Editing a minibinder against N-(5'-phosphoribosyl)anthranilate isomerase

The target is N-(5'-phosphoribosyl)anthranilate isomerase from Chloroflexota.

Target sequence: MKVTKVKICGLTENEHIIAAAEAGADFVGVVFAPSRRHVTPEKAREMVSTVRQCGKSPAVVGVFANAPAEEINRIARECDLDLVQLSGDEDFEYCRMIDKPVIKVVHITEGHSAESVIGEIEKGFQLLQGRDVMYLMDTKIGDSCGGTGQPFSRRIAAAVAGKMPVIIAGGLDPENVGEMIDAVHPWGVDVSSGVETDGVKDIEKIKDFINEVKSAAGG

Starting binder: REELRREHRRRLARIMEAAYEEAERILEEGGGGSPEARRRARKVIRKARRKLMFLPYYFEYLMMQ

Here is the predicted structure of the unmutated complex.
Amino acid sequence: MKVTKVKICGLTENEHIIAAAEAGADFVGVVFAPSRRHVTPEKAREMVSTVRQCGKSPAVVGVFANAPAEEINRIARECDLDLVQLSGDEDFEYCRMIDKPVIKVVHITEGHSAESVIGEIEKGFQLLQGRDVMYLMDTKIGDSCGGTGQPFSRRIAAAVAGKMPVIIAGGLDPENVGEMIDAVHPWGVDVSSGVETDGVKDIEKIKDFINEVKSAAGG
Amino acid sequence: REELRREHRRRLARIMEAAYEEAERILEEGGGGSPEARRRARKVIRKARRKLMFLPYYFEYLMMQ
Repeated sequence: MKVTKVKICGLTENEHIIAAAEAGADFVGVVFAPSRRHVTPEKAREMVSTVRQCGKSPAVVGVFANAPAEEINRIARECDLDLVQLSGDEDFEYCRMIDKPVIKVVHITEGHSAESVIGEIEKGFQLLQGRDVMYLMDTKIGDSCGGTGQPFSRRIAAAVAGKMPVIIAGGLDPENVGEMIDAVHPWGVDVSSGVETDGVKDIEKIKDFINEVKSAAGG
Repeated sequence: REELRREHRRRLARIMEAAYEEAERILEEGGGGSPEARRRARKVIRKARRKLMFLPYYFEYLMMQ
């Protein structure tokens, strides 16, 4: 059985990135886009250097939104990033401008259907064949929905994940991620605020989240 | 289909083997492991590990089609 990949994003402190790595995160994310979790390139270099010393070495993802490609590539080199996440309004062609492997975010809105999202990502796979790109759906699972009180994006996420490997993000936490994995069967999951207490990363929640993800896939 | 999965696994193994061979060449050229040579060798290994994330991801997509 395949084990679901886990990404812990929005890390700002050495202590927290180490905890995520030691708990078995596959990806750790540091944010260069405007955000309360933003880190400077100087701080990111320190965090990357620190995590490289861990026994398990997760891939380090730099998160950007609508930044110039030259700036992204410079920061990725200077900070020794493994991957770049494009979280803004960048089209799929923009991935060609990025030197490092890419996680491309697909934002799910009320105007989307499962078929439109599947078609869009399929075009991405075709356009970007030969490049290292994976797709992350920002779905707001357990969050906003199409006005029914049920997560409309959960239905889309399940349909998309049934056709292609995707990372699911949005509204996940240790209490809901196991159920989501069982319902959706995603290639991976991503969490940021769901492992925080009062806006600060919570090491026990990070451990709990990763354990829940690994247990659900292993069954 | 099982043959395709075996071929895929062999391909992944060759990628890591090639990466280790390149890392060894870098260390030998760098006088047995200077700090700079070690940094470059580790970078080669990390790049190969990134391929071992993306190739299975893309292979999964192809098998689901």

Every complex here is a computed model, and every binding outcome is a prediction rather than a measurement.

The first mutant makes the edits Ile15Val and Glu60Gln. Ile15, in the binder's first helix, has no steady target contact, while Glu60, in the second, forms a salt bridge with target Lys2 and rests on target Pro165. The mutant is predicted to bind more tightly and becomes the current lead. Gln60 stays on Pro165 and hydrogen bonds to Lys2, and binder Arg50 now reaches target Leu83. Neither edit can be credited alone.

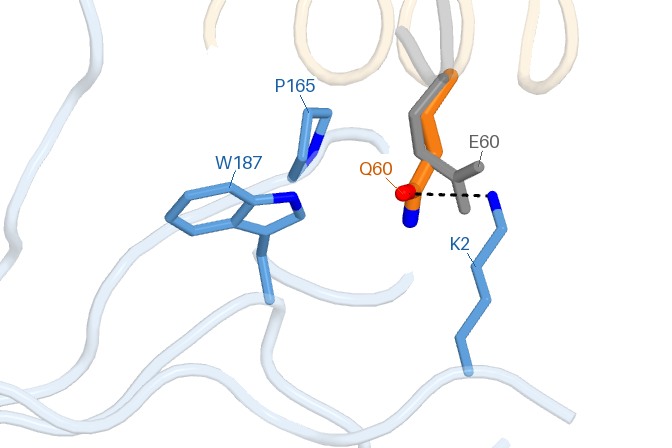
Glu60Gln near target Lys2, Pro165 and Trp187, with the old side chain gray, the new one orange and target residues blue. Each close-up shows one of several predicted models, with close polar atoms joined by dashes; the description keeps to bonds found in a majority of the models.

Next come Arg50Ala, Phe54Tyr and Tyr57Val, all in the second helix. Arg50 pairs with target Asp82, and Phe54 lies against target Leu83, Pro101, Asp132, Val133 and Met134. Tyr57 touches target Phe125, Met134, Pro165 and Trp187 and hydrogen bonds to the target backbone at Tyr135 and Pro165. The combination is computed to be strongly unfavorable. No reliable bound arrangement emerges, so the cause cannot be pinned down.

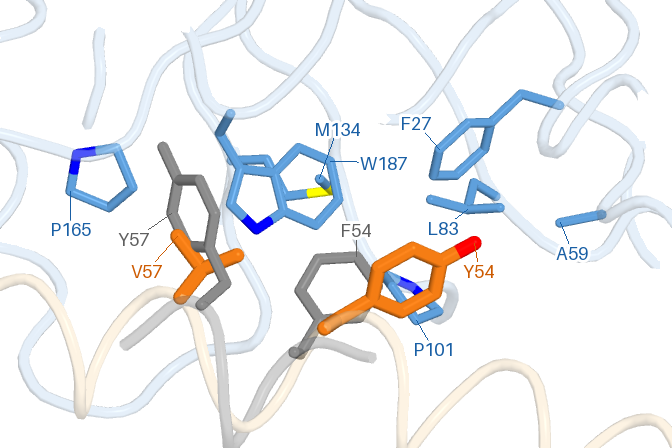
Phe54Tyr and Tyr57Val beside target Leu83, Pro101, Met134, Pro165 and Trp187.

Tyr57Phe alone removes the hydroxyl that bonds to the target backbone. It is expected to reduce affinity sharply. The ring still meets target Phe125, Met134 and Pro165, but the hydrogen bonds and the Trp187 contact vanish. The hydroxyl probably fixes the ring in place and satisfies polar backbone groups in greasy surroundings.

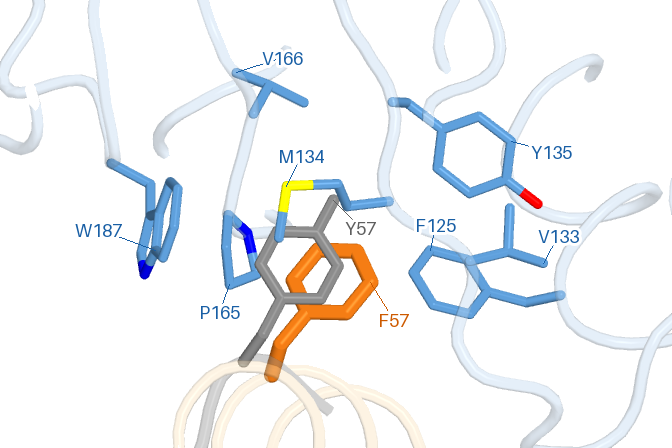
Tyr57Phe among target Phe125, Met134, Tyr135, Pro165 and Trp187.

Phe54Asn puts a small amide at the target's Leu83 and Met134 patch, while Tyr61Trp enlarges a ring that touches target Phe125, Met164 and Pro165. This mutant is predicted to bind far more weakly. Its placement is too uncertain to read contacts from, though lost hydrophobic packing is a plausible contributor.

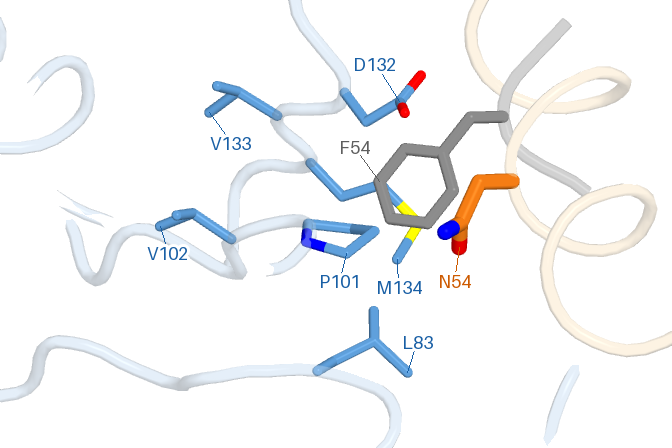
Phe54Asn with target Leu83, Pro101, Asp132 and Met134.

Phe54Ala trims the ring on that same patch to a methyl group. The edit is computed to be very unfavorable. Ala54 reaches only target Asp132 and Met134, leaving Leu83, Pro101 and Val133, which suggests that this spot needs nonpolar bulk.

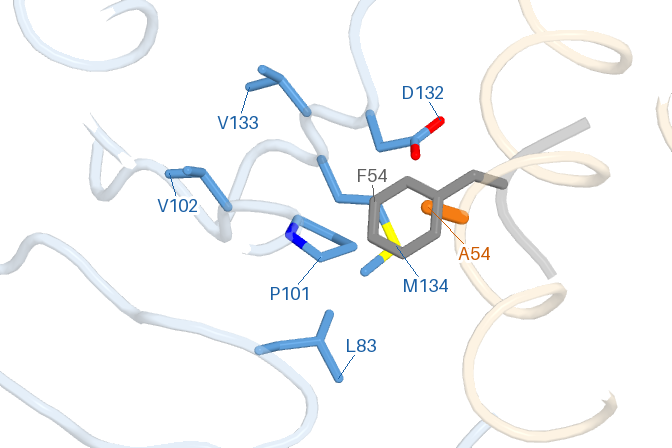
Phe54Ala facing target Leu83, Pro101, Val133 and Met134.

Gln60Arg and Tyr61Leu sit near the end of the second helix, where Gln60 bonds to target Lys2 and Tyr61 covers target Phe125, Met164 and Pro165. Together they are expected to reduce affinity. Arg60 keeps only Pro165, and Leu61 trades Met164 for target Tyr135. A positive charge near Lys2, the missing ring, or both could be responsible.

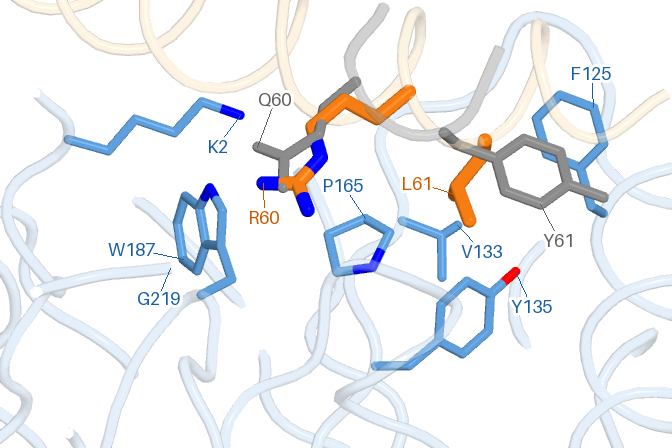
Tyr61Leu and Gln60Arg near target Lys2, Phe125, Tyr135 and Pro165.

Another mutant joins Arg1His, at the binder's tip and without steady target contact, to Tyr57Phe at the backbone-bonding site. Much weaker binding is predicted. This time Phe57 packs broadly, including against target Val166 and Trp187, so good packing apparently cannot replace the hydroxyl's hydrogen bonds.

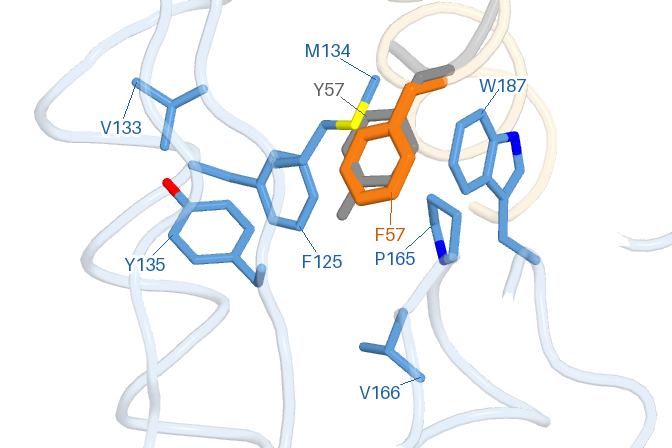
Tyr57Phe with target Tyr135, Pro165, Val166 and Trp187.

Arg46Asn and Lys51Asn neutralize charges on the second helix. Arg46 forms salt bridges with target Asp80 and Asp82, and Lys51 with target Asp132. The pair is computed to be highly unfavorable. Asn46 merely rests on target Ser57 and Asn51 has no lasting partner, making the lost charge pairs the likely cause.

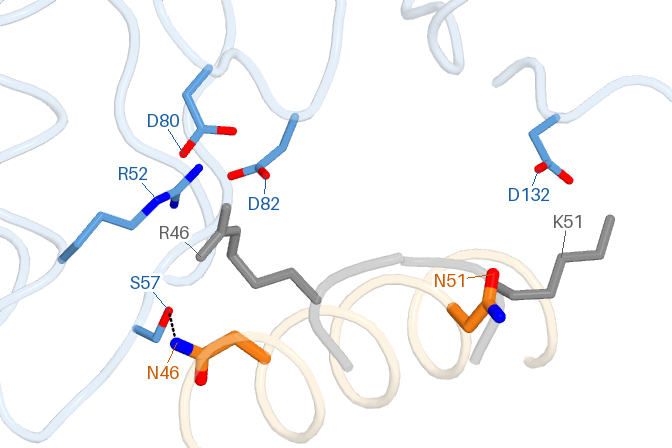
Arg46Asn and Lys51Asn beside target Ser57, Asp80, Asp82 and Asp132.

Met53Gln introduces a polar group where methionine lies against target Phe27, Met134 and Trp187. Predicted affinity is about unchanged, and the current lead stays. Gln53 only grazes target Lys5, Asp26, Phe27 and Trp187, so close packing here seems to matter little.

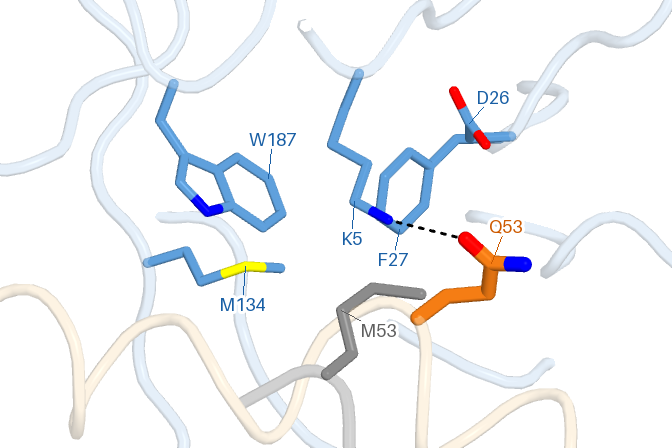
Met53Gln near target Lys5, Asp26, Phe27 and Trp187.

Phe54Pro replaces the ring that spans target Leu83, Pro101 and Met134. It is expected to reduce affinity greatly. Pro54 touches only target Pro101 and Asp132. Like alanine, it probably covers too little of the patch, and proline may also strain the helix.

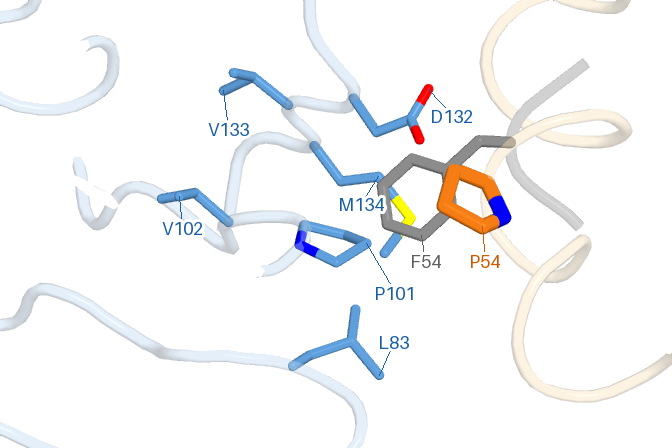
Phe54Pro with target Leu83, Pro101, Asp132 and Met134.

Lys51Glu reverses the charge paired with target Asp132. The mutant is predicted to bind much more weakly. Glu51 makes no steady contact, as would be expected if attraction to the aspartate has turned into repulsion.

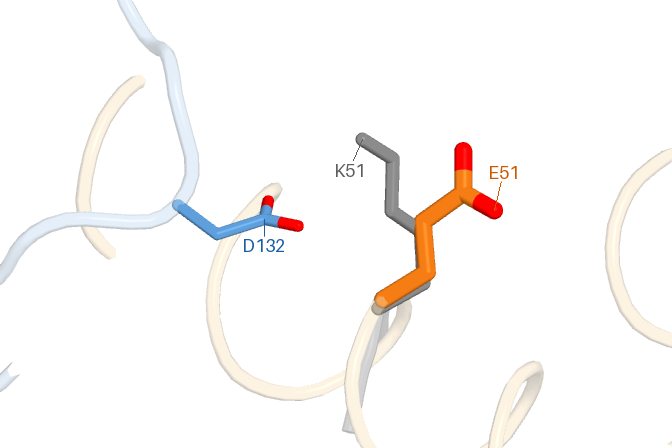
Lys51Glu opposite target Asp132.

Lys51Arg gives that partner of target Asp132 a guanidinium group in place of an amine. The edit is computed to be favorable and joins the current lead. Arg51 keeps the salt bridge, and binder Arg11 now pairs with Asp132 too. Arginine's broad, flat tip may suit the carboxylate better, although contacts also shift around binder Arg46.

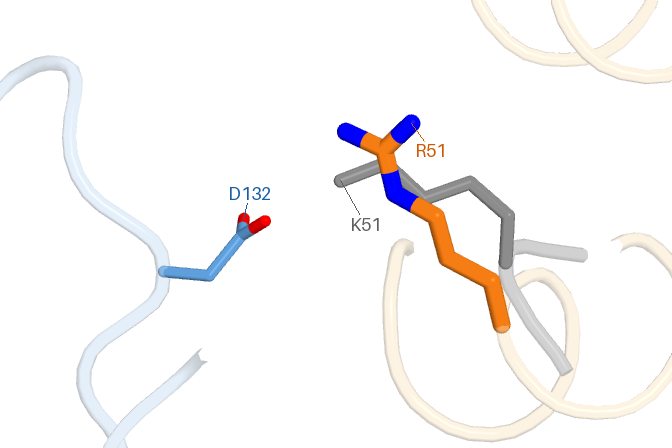
Lys51Arg beside target Asp132, with the old binder laid onto the new pose.

Arg38Gln, Arg50Ile and Pro56Asn come together in the second helix. Arg38 and Pro56 lack steady target contacts. Arg50 now bonds to target Ser57 and Asp82 but sits close to the positive target Arg52. Tighter binding is predicted, and all three edits enter the current lead. Ile50 lies against target Asp82 and Leu83, and binder Lys43 gains a salt bridge to target Asp80, while binder Arg11 loses its own. Relief of repulsion may help, as may removing a proline from the helix, but no edit is isolated.

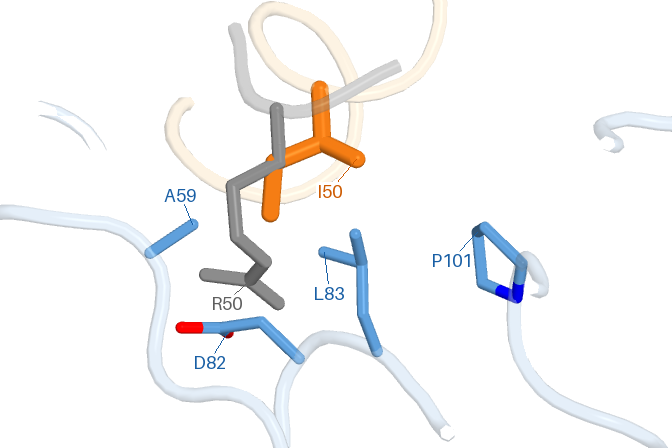
Arg50Ile near target Ala59, Asp82, Leu83 and Pro101, with the old binder laid onto the new pose.

Gln60Glu restores the starting residue at a position that now touches only target Pro165. The change is computed to be roughly neutral and is not kept. Glu60 makes the same contact without regaining the salt bridge to target Lys2, so amide and acid appear interchangeable in this background.

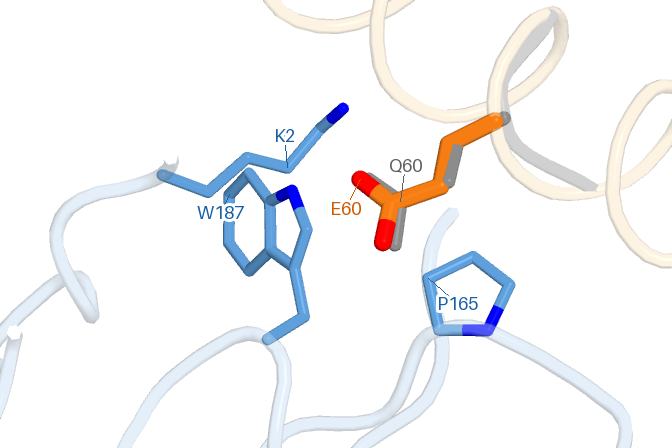
Gln60Glu with target Lys2, Pro165 and Trp187.

The next mutant carries Arg46Tyr, Met53Leu and Tyr57Met. Arg46 pairs with target Asp80 and Asp82, Met53 touches target Phe27 and Trp187, and Tyr57 bonds to the target backbone. The set is expected to reduce affinity. Leu53 and Met57 preserve the packing, but Met57 lacks the hydrogen bonds. Tyr46 exchanges salt bridges for hydrogen bonds to target Asp82 and the backbone from Ser57 to Ala59, which might explain why the loss is milder than with Tyr57Phe.

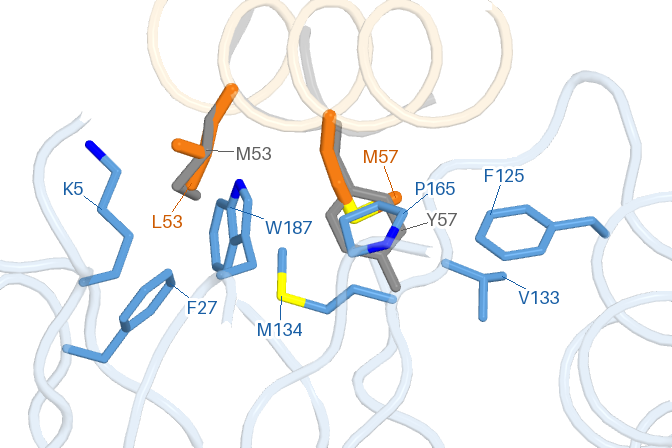
Tyr57Met and Met53Leu among target Phe27, Phe125, Met134, Pro165 and Trp187.

Tyr57Asp places an acid among target Phe125, Met134 and Trp187, while Gln65Leu changes the binder's terminal residue, which bonds to the backbone of target Lys163. Binding is predicted to be far weaker. Asp57 touches only target Pro165, and Leu65 has no steady partner. A short, charged side chain probably fits the tyrosine's site poorly, though both edits may contribute.

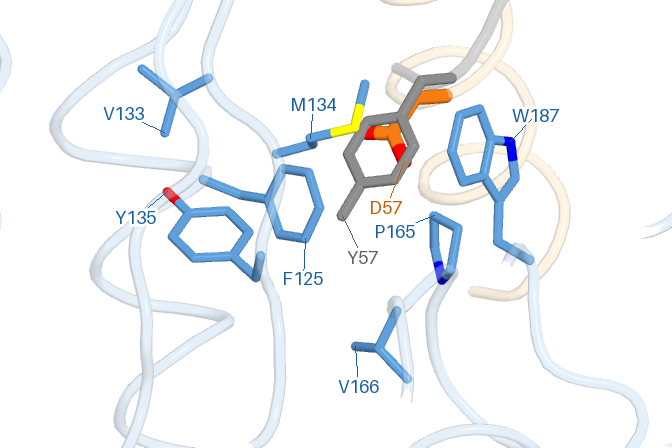
Tyr57Asp beside target Phe125, Met134, Pro165 and Trp187.

Ile50Phe and Tyr57Arg alter the residue on target Asp82 and Leu83 and the ring bonded to target Tyr135 and Pro165. They are computed to be strongly unfavorable. Phe50 shifts toward target Pro58 and Ala59. Arg57 bonds to the backbone of target Val133 instead and loses target Phe125, and its charge is likely costly in this nonpolar setting.

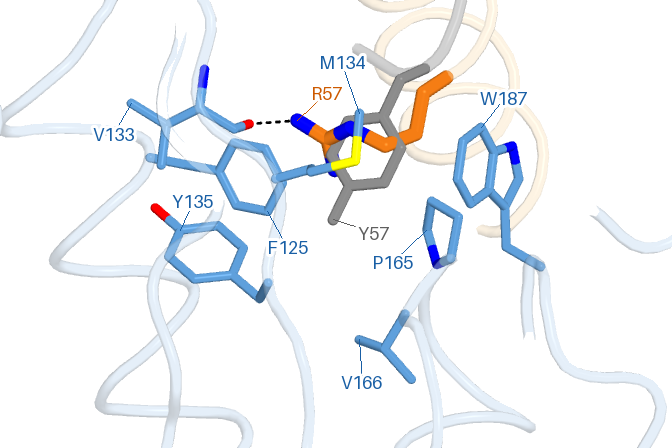
Tyr57Arg with target Phe125, Val133, Met134 and Pro165.

Val44Ala, at a position with no steady target contact, is combined with Ile50Phe, again replacing the isoleucine on target Asp82 and Leu83. Affinity is expected to stay about the same, and the current lead is retained. Phe50 rests on target Pro58, Ala59 and Asp82. The ring seems tolerated, which points to Tyr57Arg as the main problem in the previous mutant.

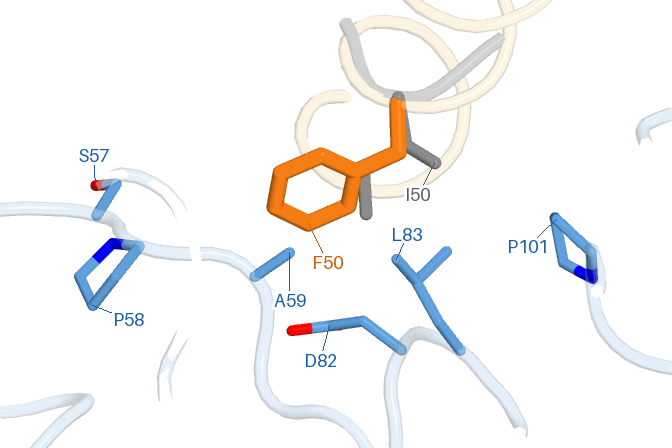
Ile50Phe near target Pro58, Ala59, Asp82 and Leu83.

The best design overall carries Ile15Val, Arg38Gln, Arg50Ile, Lys51Arg, Pro56Asn and Glu60Gln. It is predicted to bind far more tightly than the starting binder, with a confidently modeled interface.

Final binder: REELRREHRRRLARVMEAAYEEAERILEEGGGGSPEAQRRARKVIRKARIRLMFLNYYFQYLMMQ

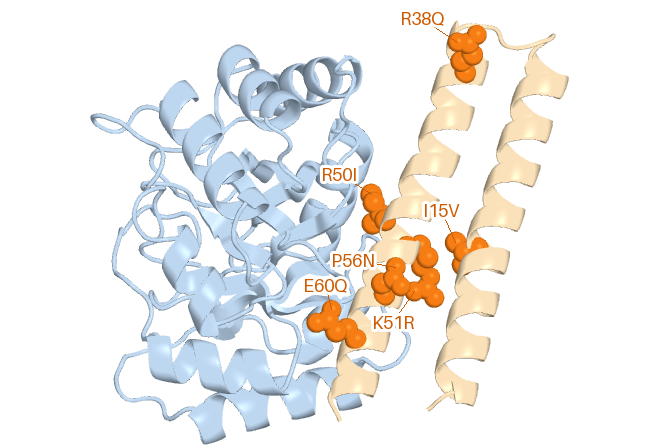
The whole final complex, with the target pale blue, the binder pale orange and side chains that differ from the start as orange spheres.

The predictions favor a helix that presents aromatic anchors next to positive charges. Binder Phe54 supplies a large nonpolar ring for the patch around target Leu83, Pro101 and Met134. Binder Tyr57 supplies both a ring and a hydroxyl that bonds to the target backbone. Position 51 is best positive, preferably arginine, facing target Asp132. Binder Lys43 and Arg46 complement target Asp80 and Asp82, and binder Tyr61 covers target Phe125 and Pro165, although none of these is tested alone.

There is more freedom at binder position 50 (isoleucine or phenylalanine), 53 (methionine or glutamine) and 60 (glutamine or glutamate). The predictions argue against shrinking Phe54, replacing Tyr57 even with phenylalanine, putting an acid at 51, or removing the positive charges at 46 and 51 together.